# Antibody Fv variants against the head-to-tail stopper

Target, the head-to-tail stopper (residues unprefixed): MVADYAGEPLYPGDLVNYPSRQGNGVRASDAIVRRTYFVRVEGRKFPMLKVQPTGTDSRSEKPRKTLRAEHVAATHVRLLRSNVTGEQDEGK

Starting Fv (heavy chain H:, light chain L:, each numbered sequentially): VH: QVQLVQSGAEVKKPGASVKVSCKASGYTFEDYYINWVRQAPGQGLEWMGEIDLQYGDTYYDEKFQGRVTMTRDTSISTAYMELSRLRSDDTAVYYCARSGLIGYLSIDYWGQGTTVTVSS VL: DIQMTQSPSFLSASVGDRVTITCRASQSIGSGLAWYQQKPEKAPKRLIYKASSLASGVPSRFSGSGSGTEFTLTISSLQPEDFATYYCQQYYIAPLTFGQGTKLEIK

A model of the two together, with the target as the first chain:
């Protein structure tokens, strides 16, 4: 199971807060989970997220220059709200 | 209309490599993943990995790690899967299939499949 | 990896029958499950996504239910064109994984 540091399950579409390195500092950044997955480290599976930053973070007075998706350890994030960008009905 | 058109059938010897192409049309190529899924004769579907077409990063099933490479060329809306050090149990139909990045997560369209035969 | 186990592996049925196929995940996948239909020598076709949402152009006799670890595909009144192999797939947690398939044959 892919879960945050508090044991809450994480799924694509959830809103999380994660530590992002931006310039000389670290920001507490909001992001949408794009993908949950595992990587193998020394024979053990380690839960990971691919996240899409929303642009909202702890440094609102100094906006981020880029919102490139990032890979982070699931145990380093906190679930803020489930299913914020729910899986959409198909319009095609 | 959404279409994924794959390259033609391949016959290879053990130890060789194969590269299958998948040309997309009818949608914004970079807004999706391409998944690669194979099916050995008489067997079920086996997911091999995916490529994020926006950034080019990949995730491979560990069964194929070290032998598979997934790439894309956004200028011609084409994804590629290359499998090296082929062996007879790699004989299968290989499909490309798209899924969305956010909001449209399941595979919704499949290519027609590419038969790869590996024989001594 | 999340293992997806379908049951039954084979099913023989008559036109007009109600058919149920089940899929069990080795751990919770929320609602991240799709059902696919595959006919011989053809690419799979998506029937259901998000566990219970009907894909565009799919007849309403197909329905899906479940969440977490247990999921079902139901065909309410089997038609001749429904004889095929059916696969579930979880797609919330990479590596994505398919069930082993259920072959539905005419009795």
């Amino acid at each position: 199971m892919v879960a945050d540091y508090a044991g809450e399950p994480l799924y694509p579409g959830d809103l999380v807060n994660y530590p992002s390195r931006q310039g000389n500092g670290v920001r507490a950044s909001d992001a949408i989970v794009r993908r949950t997955y595992f990587v193998r480290v020394e024979g053990r599976k380690f839960p990971m997220l691919k996240v899409q930053p929303t642009g909202t973070d702890s440094r609102s007075e100094k906006p981020r220059k880029t919102l490139r998706a990032e890979h982070v350890a699931a145990t380093h994030v906190r679930l803020l709200r489930s299913n914020v960008t729910g899986e959409q009905d198909e319009g095609k | 209309q959404v279409q994924l058109v794959q390259s033609g059938a391949e016959v290879k010897k053990p130890g060789a490599s194969v590269k299958v192409s998948c040309k997309a049309s009818g949608y914004t190529f970079e807004d999706y993943y391409i998944n690669w899924v194979r099916q050995a004769p008489g067997q079920g579907l086996e997911w091999m990995g995916e490529i994020d077409l926006q950034y080019g990063d990949t995730y491979y099933d560990e069964k194929f790690q070290g032998r598979v490479t997934m790439t894309r060329d956004t200028s011609i809306s084409t994804a590629y899967m290359e499998l090296s050090r082929l062996r007879s149990d790699d004989t299968a139909v290989y499909y490309c299939a798209r899924s969305g990045l956010i909001g449209y997560l399941s595979i919704d369209y499949w290519g027609q499949g590419t038969t790869v035969t590996v024989s001594s | 990896d999340i293992q997806m186990t379908q049951s039954p592996s084979f099913l023989s049925a008559s036109v007009g029958d109600r058919v149920t196929i089940t899929c069990r995940a080795s751990q919770s996948i929320g609602s991240g499950l799709a059902w696919y239909q595959q006919k011989p020598e053809k690419a799979p076709k998506r029937l259901i996504y998000k566990a219970s949402s009907l894909a565009s152009g799919v007849p309403s006799r197909f329905s899906g239910s479940g969440s977490g670890t247990e999921f079902t595909l139901t065909i309410s009144s089997l038609q001749p064109e429904d004889f095929a192999t059916y696969y579930c797939q979880q797609y919330y947690i990479a590596p994505l994984t398919f069930g082993q398939g259920t072959k539905l044959e005419i009795k």

Every structure and effect on binding described here comes from computation, not experiment.

## Design 1

Do H:Y55D and H:G103Y reduce the binder's predicted affinity for the target?

Prediction: No, they raise it greatly, and this design becomes the parent sequence. H:55, in CDR-H2, trades contacts with R68 and A69 for a salt bridge to K50. In CDR-H3, H:Y103 keeps glycine's backbone hydrogen bond with Q88 and adds packing against T85. Charge pairing and added surface may both help, but their shares are unknown.

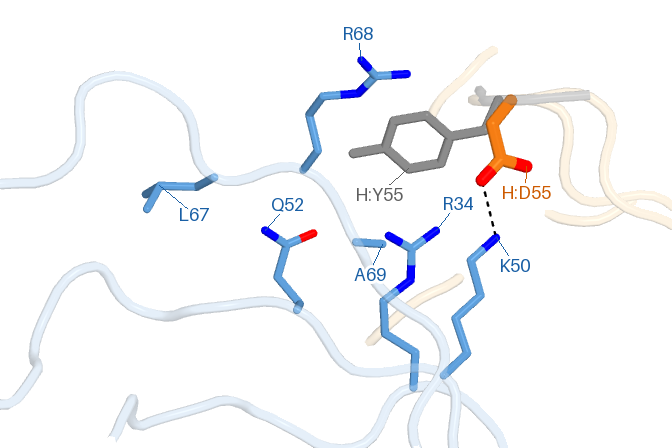
H:Y55D near K50, R68 and A69, with the old side chain gray, the new one orange and target residues blue. The close-ups each come from a single predicted structure, whose polar contacts are dashed; some don't hold up in repeat predictions, and the text doesn't count them.

## Design 2

Is H:D57N likely to strengthen modelled binding?

Prediction: No, it probably weakens it, so the parent sequence stays. This CDR-H2 residue still hydrogen-bonds to H71 but loses its salt bridge with K50. Since asparagine is about the size of aspartate, the missing charge is the likely cause.

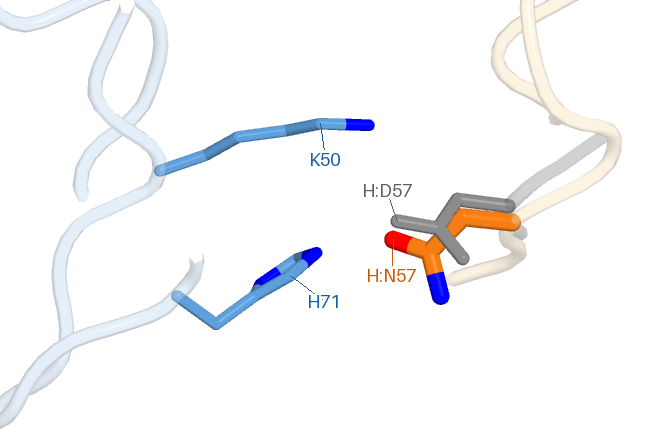
H:D57N beside K50 and H71.

## Design 3

Do H:D52Y and H:Y109H compromise predicted binding?

Prediction: Yes, severely, and neither is kept. H:D52, in CDR-H2, forms salt bridges with R34 and K50, whereas tyrosine merely rests against R34. H:Q54 also loses its hydrogen bond to R34. H:109, in CDR-H3, gives up only a glancing contact with E90, so the lost bridges are the likelier explanation.

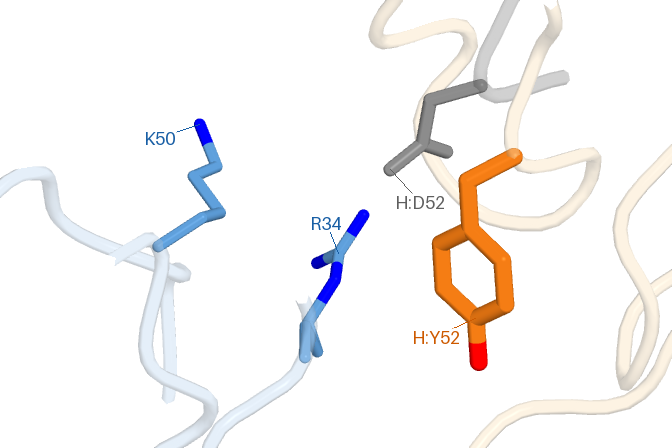
H:D52Y with R34 and K50.

## Design 4

Is H:L105T expected to hold the target more firmly than the parent sequence does?

Prediction: Yes, more firmly, and the mutation is carried forward. This CDR-H3 position lets go of P12 but stays against E87. Neighboring H:Y104 leaves E90 to pack against P12 and hydrogen-bond to R35, while H:Y103 loses its backbone bond with Q88. H:Y33 swaps R35 packing for a bond to the R34 backbone. The smaller side chain may let the loop settle more favorably.

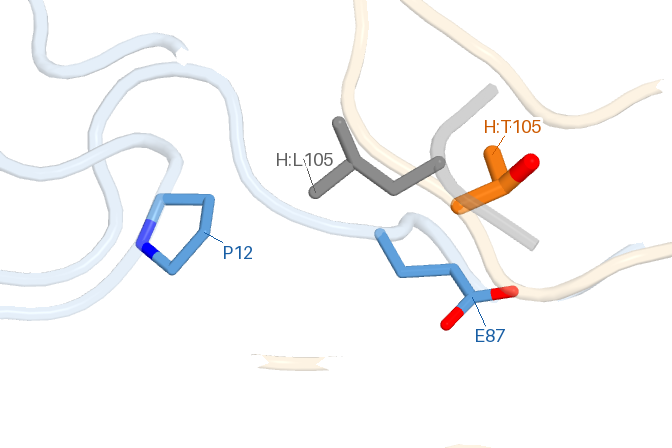
H:L105T beside P12 and E87.

## Design 5

Would H:Y104R with H:T105R be a step backward for this binder?

Prediction: Yes, computed binding worsens, and the parent sequence stands. H:104 loses its contacts with P12, R35 and T85, retaining a backbone bond to E87. H:R105 reaches P12 and the R34 backbone but brings positive charge close to R35, and H:S106 loses its hydrogen bonds to E87. Repulsion and lost aromatic packing could both contribute.

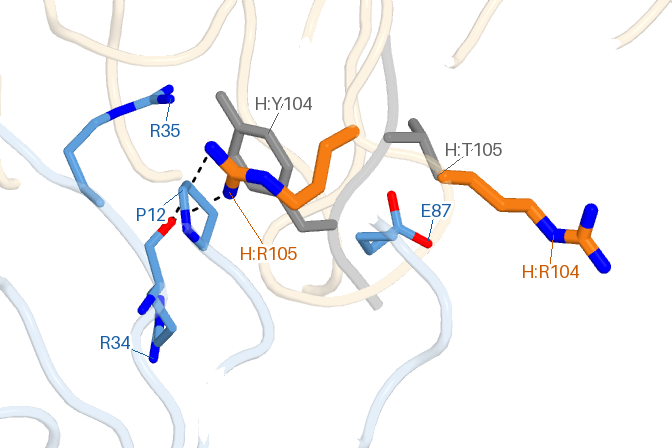
H:Y104R and H:T105R among P12, R34, R35 and E87, with the old binder overlaid on the new pose.

## Design 6

Is the predicted effect of L:A94N on affinity enhancing, neutral or detrimental?

Prediction: Detrimental, so alanine stays. This CDR-L3 position keeps its backbone hydrogen bond with T36, and the amide adds no contact. H:Y104 loses its P12 packing and R35 hydrogen bond, while H:Y33, H:E50 and H:S99 gain contacts with R35. The larger residue may disturb the arrangement around that arginine.

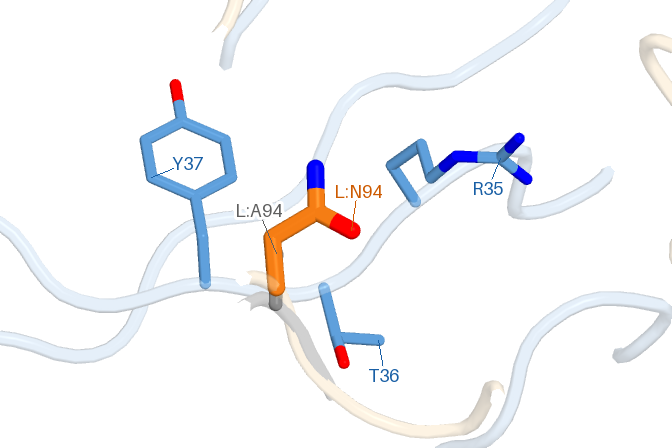
L:A94N alongside R35, T36 and Y37.

## Design 7

Do L:Y49Q and L:Y92Q lower predicted affinity?

Prediction: Yes, they lower it, and both are dropped. Framework residue L:Y49 lies across E87, D89 and E90, while glutamine reaches only E87. In CDR-L3, L:92 retains Y11 and T36 but loses P12. H:Y104's backbone bonds with T85 and E87 also disappear. Glutamine probably covers too little surface at one or both sites.

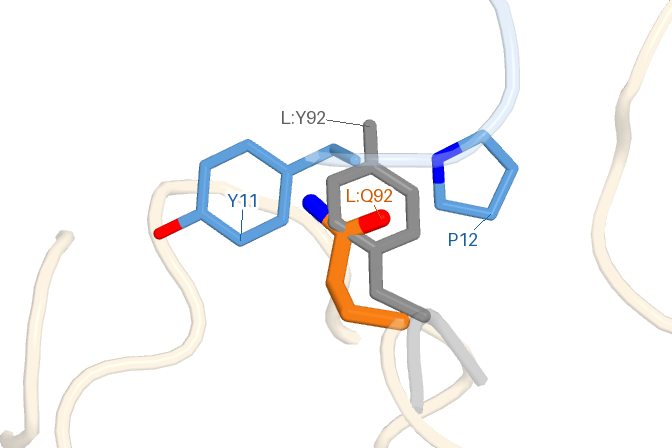
L:Y92Q next to Y11 and P12.

## Design 8

Are H:Y103K and H:Y104R likely to strengthen modelled binding?

Prediction: No, they probably weaken it greatly, leaving the parent sequence unchanged. H:103 leaves T85 and finds no lasting partner. H:R104 forms a salt bridge with E90 but gives up P12, R35 and the backbone bonds with T85 and E87. Matching the acidic stretch's charge apparently cannot replace the tyrosines' fit.

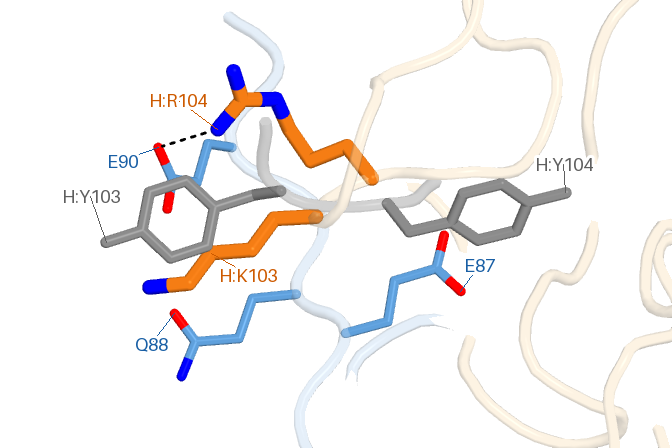
H:Y103K and H:Y104R with E87, Q88 and E90, the old binder superimposed on the new pose.

## Design 9

Do H:T105E and L:Y49L compromise predicted binding?

Prediction: Yes, badly, and neither is retained. Where threonine packs against E87, H:E105 only grazes it, perhaps because the acids repel. L:49 keeps E87 but loses D89 and E90, and H:Y104's backbone bonds with T85 and E87 break. Either mutation could be responsible.

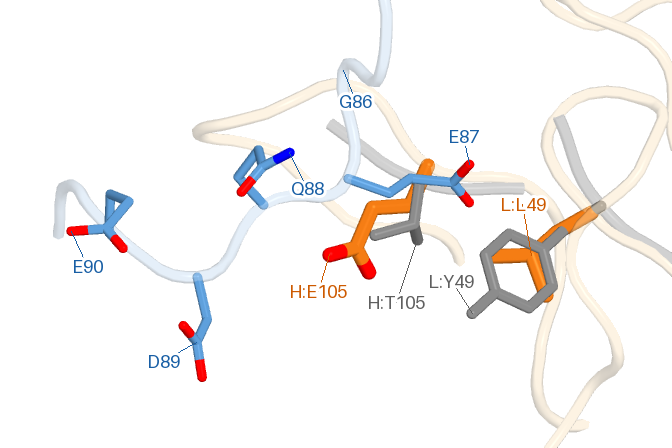
L:Y49L and H:T105E along the target stretch from G86 to E90.

## Design 10

Does H:T105R leave the target more firmly bound in the model than the parent sequence does?

Prediction: No, far less firmly, so threonine stays. Arginine packs against P12 instead of E87, and H:Y104 loses its P12 packing and R35 hydrogen bond. As with leucine, a longer side chain here seems to displace its neighbor. The contacts do not clearly explain why adding H:Y104R, in design 5, softens the loss.

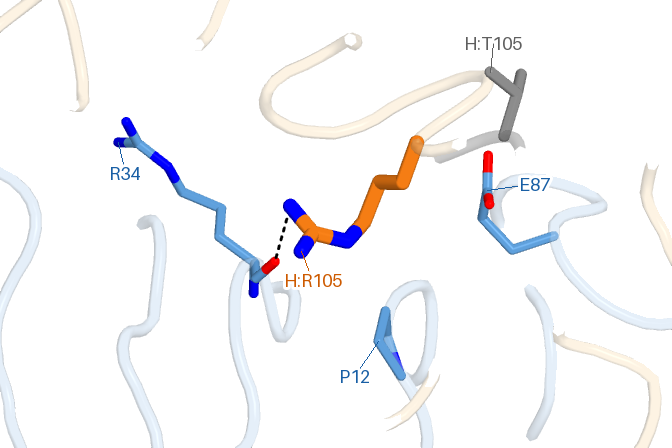
H:T105R amid P12, R34 and E87.

## Design 11

Would H:Y104K with L:I93V set this binder back?

Prediction: Yes, computed binding worsens sharply, and the parent sequence stands. Lysine makes no stable contact in place of tyrosine's with P12, R35, T85 and E87. In CDR-L3, L:93 extends its packing from F38 to T36 and Y37. That points toward H:Y104K as the cause, although it is not tested alone.

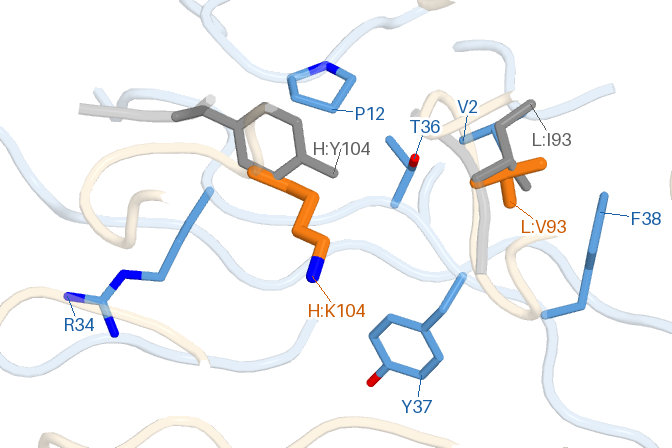
H:Y104K and L:I93V with P12, T36, Y37 and F38, the old binder overlaid on the new pose.

## Design 12

Are H:E50D and L:Q27L together enhancing, neutral or detrimental for predicted affinity?

Prediction: Enhancing, and both enter the parent sequence. H:50, in CDR-H2, keeps its R35 salt bridge with a shorter side chain. L:27, in CDR-L1, loses its bond to the M1 backbone and just brushes M1 and F38. H:Y33 gains R35 packing and L:Y92 bonds to the V2 and L10 backbones. These gains may outweigh the loss of H:D52's and H:Q54's links to R34 and H:Y104's bond to R35.

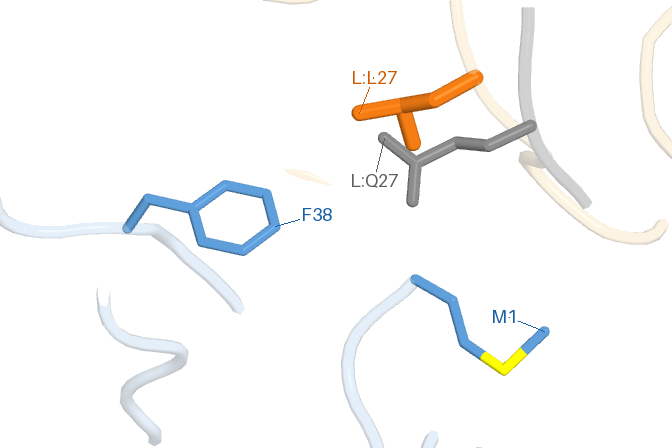
L:Q27L near M1 and F38.

## Design 13

Do H:Y59Q and L:G30T reduce predicted affinity?

Prediction: Yes, drastically, and both are discarded. In the parent sequence, H:Y59 of CDR-H2 lies against R35 and Y37, while L:G30 of CDR-L1 scarcely meets Y11. The mutant cannot be placed reliably on the target, so its contacts are unknown. Lost aromatic packing and crowding at the glycine site are only possibilities.

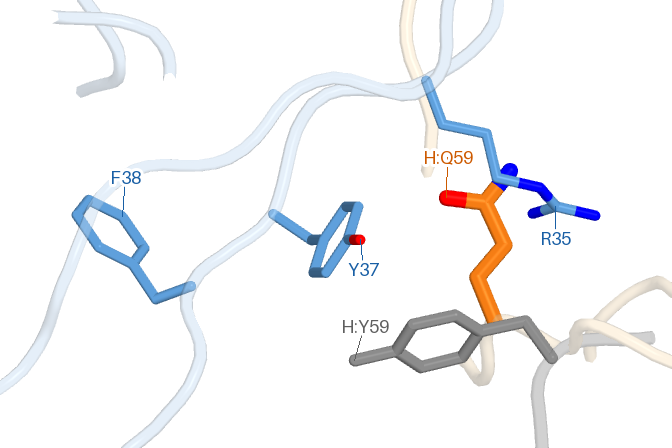
H:Y59Q with R35, Y37 and F38.

## Design 14

Is L:L27Q likely to strengthen modelled binding?

Prediction: No, it is probably neutral, and the parent sequence keeps leucine. Glutamine replaces faint contacts with M1 and F38 by a hydrogen bond to the M1 backbone, to little effect. Since this reverses one mutation of design 12, that design's gain probably comes from H:E50D.

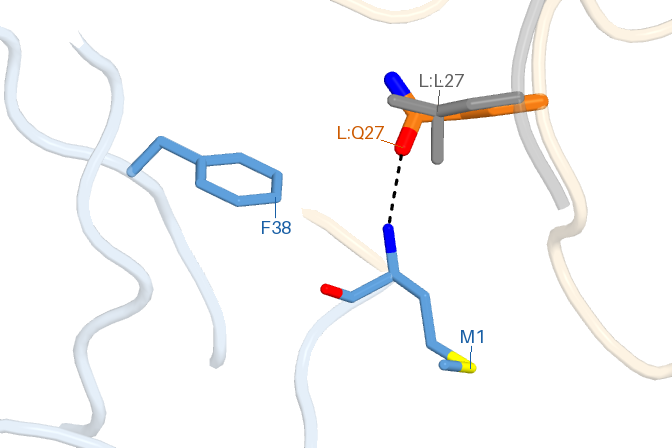
L:L27Q near M1 and F38.

## Design 15

Would L:Y92Q with L:A94Q be a step backward?

Prediction: Yes, computed binding worsens, and neither is kept. L:92 keeps its Y11 packing and T36 backbone bond but loses V2, L10 and P12. L:Q94 adds a hydrogen bond to R35, which also gains a salt bridge from H:D57, while L:I93 leaves T36 and Y37. The new polar contacts seem not to repay the lost packing.

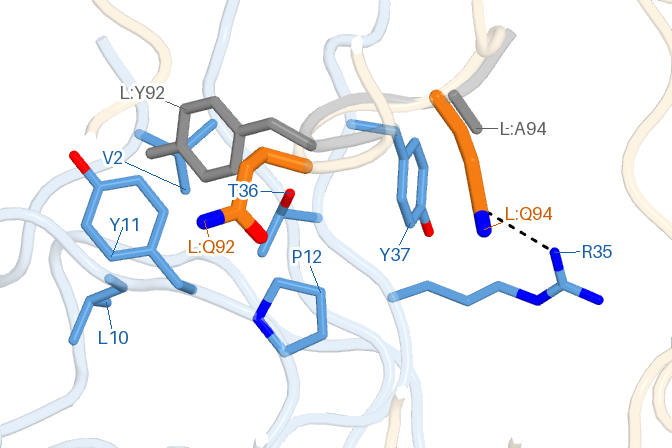
L:Y92Q and L:A94Q among V2, L10, Y11, P12, R35 and T36.

## Design 16

Are H:I102L and L:Y92L expected to hold the target more firmly than the parent sequence does?

Prediction: No, much less firmly, so both are dropped. H:102, in CDR-H3, exchanges its backbone bond to T85 for packing against R34. Leucine at L:92 keeps Y11 and the T36 backbone bond but loses V2, L10 and P12. Hydrophobicity alone may not replace tyrosine's ring and hydroxyl, though the heavy-chain mutation may share the blame.

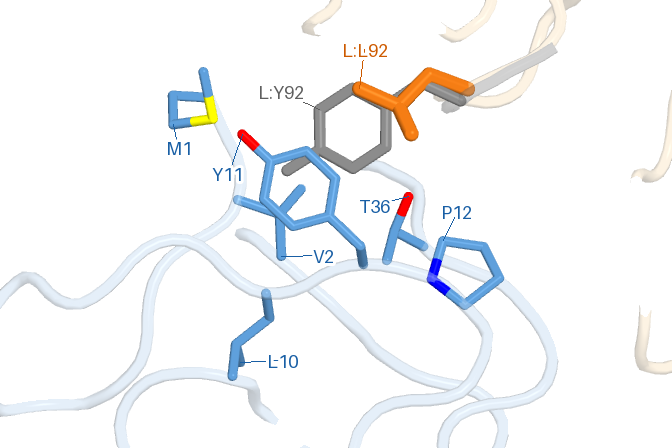
L:Y92L with V2, L10, Y11, P12 and T36.

## Design 17

Is the predicted effect of H:S106K with L:Y92I on affinity enhancing, neutral or detrimental?

Prediction: Strongly detrimental, and the parent sequence stays. H:106, in CDR-H3, trades hydrogen bonds with E87 for a salt bridge to E90, and H:I102 and H:Y104 lose their backbone bonds to T85. L:I92 still touches Y11 and P12 but loses the bonds to V2 and L10. Both sites plausibly contribute.

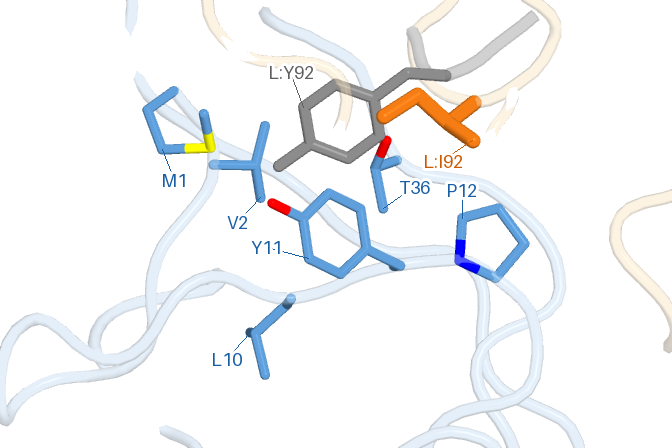
L:Y92I with V2, L10, Y11, P12 and T36.

## The best design and what the predictions favor

Design 12 ranks best overall: VH: QVQLVQSGAEVKKPGASVKVSCKASGYTFEDYYINWVRQAPGQGLEWMGDIDLQDGDTYYDEKFQGRVTMTRDTSISTAYMELSRLRSDDTAVYYCARSGLIYYTSIDYWGQGTTVTVSS VL: DIQMTQSPSFLSASVGDRVTITCRASLSIGSGLAWYQQKPEKAPKRLIYKASSLASGVPSRFSGSGSGTEFTLTISSLQPEDFATYYCQQYYIAPLTFGQGTKLEIK

It carries H:E50D, H:Y55D, H:G103Y, H:L105T and L:Q27L. Its interface is confidently modelled, and it is predicted to bind far better than the starting Fv.

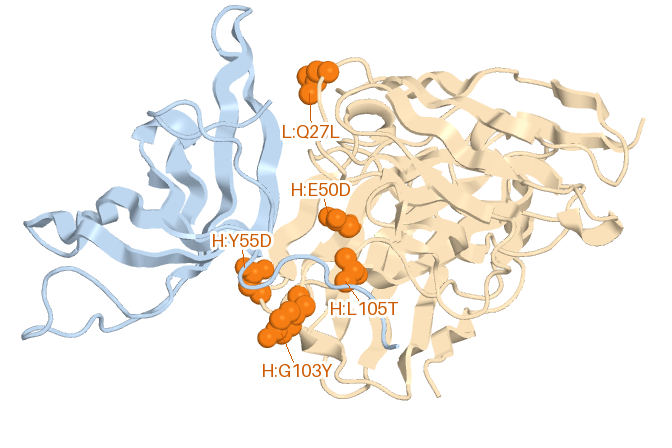
The whole complex, with the target pale blue, the binder pale orange and side chains that differ from the start as orange spheres.

Opposite the target's basic strands, the predictions favor acids in CDR-H2: H:D50 for R35, and H:D52, H:D55 and H:D57 around K50. H:Y33 and H:Y59 add aromatic packing against R35.

Along the loop from T85 to E90, they favor close fit and hydrogen bonding. That means tyrosines at H:103, H:104 and L:49, and small hydroxyl-bearing residues at H:105 and H:106 beside E87. L:R46 and L:K50 already supply salt bridges to this stretch.

In CDR-L3, they favor tyrosine at L:92, spanning V2 and L10 to P12, a hydrophobic residue at L:93 against F38, and alanine at L:94, whose backbone pairs with T36. Nearby L:27 accepts either leucine or glutamine.

The predictions argue against neutralizing the acids around K50, enlarging L:A94, or placing long charged side chains at H:103 to H:106, even near an opposite charge. They also disfavor replacing the tyrosines at H:59, H:103, H:104, L:49 and L:92, although that evidence comes from paired mutations.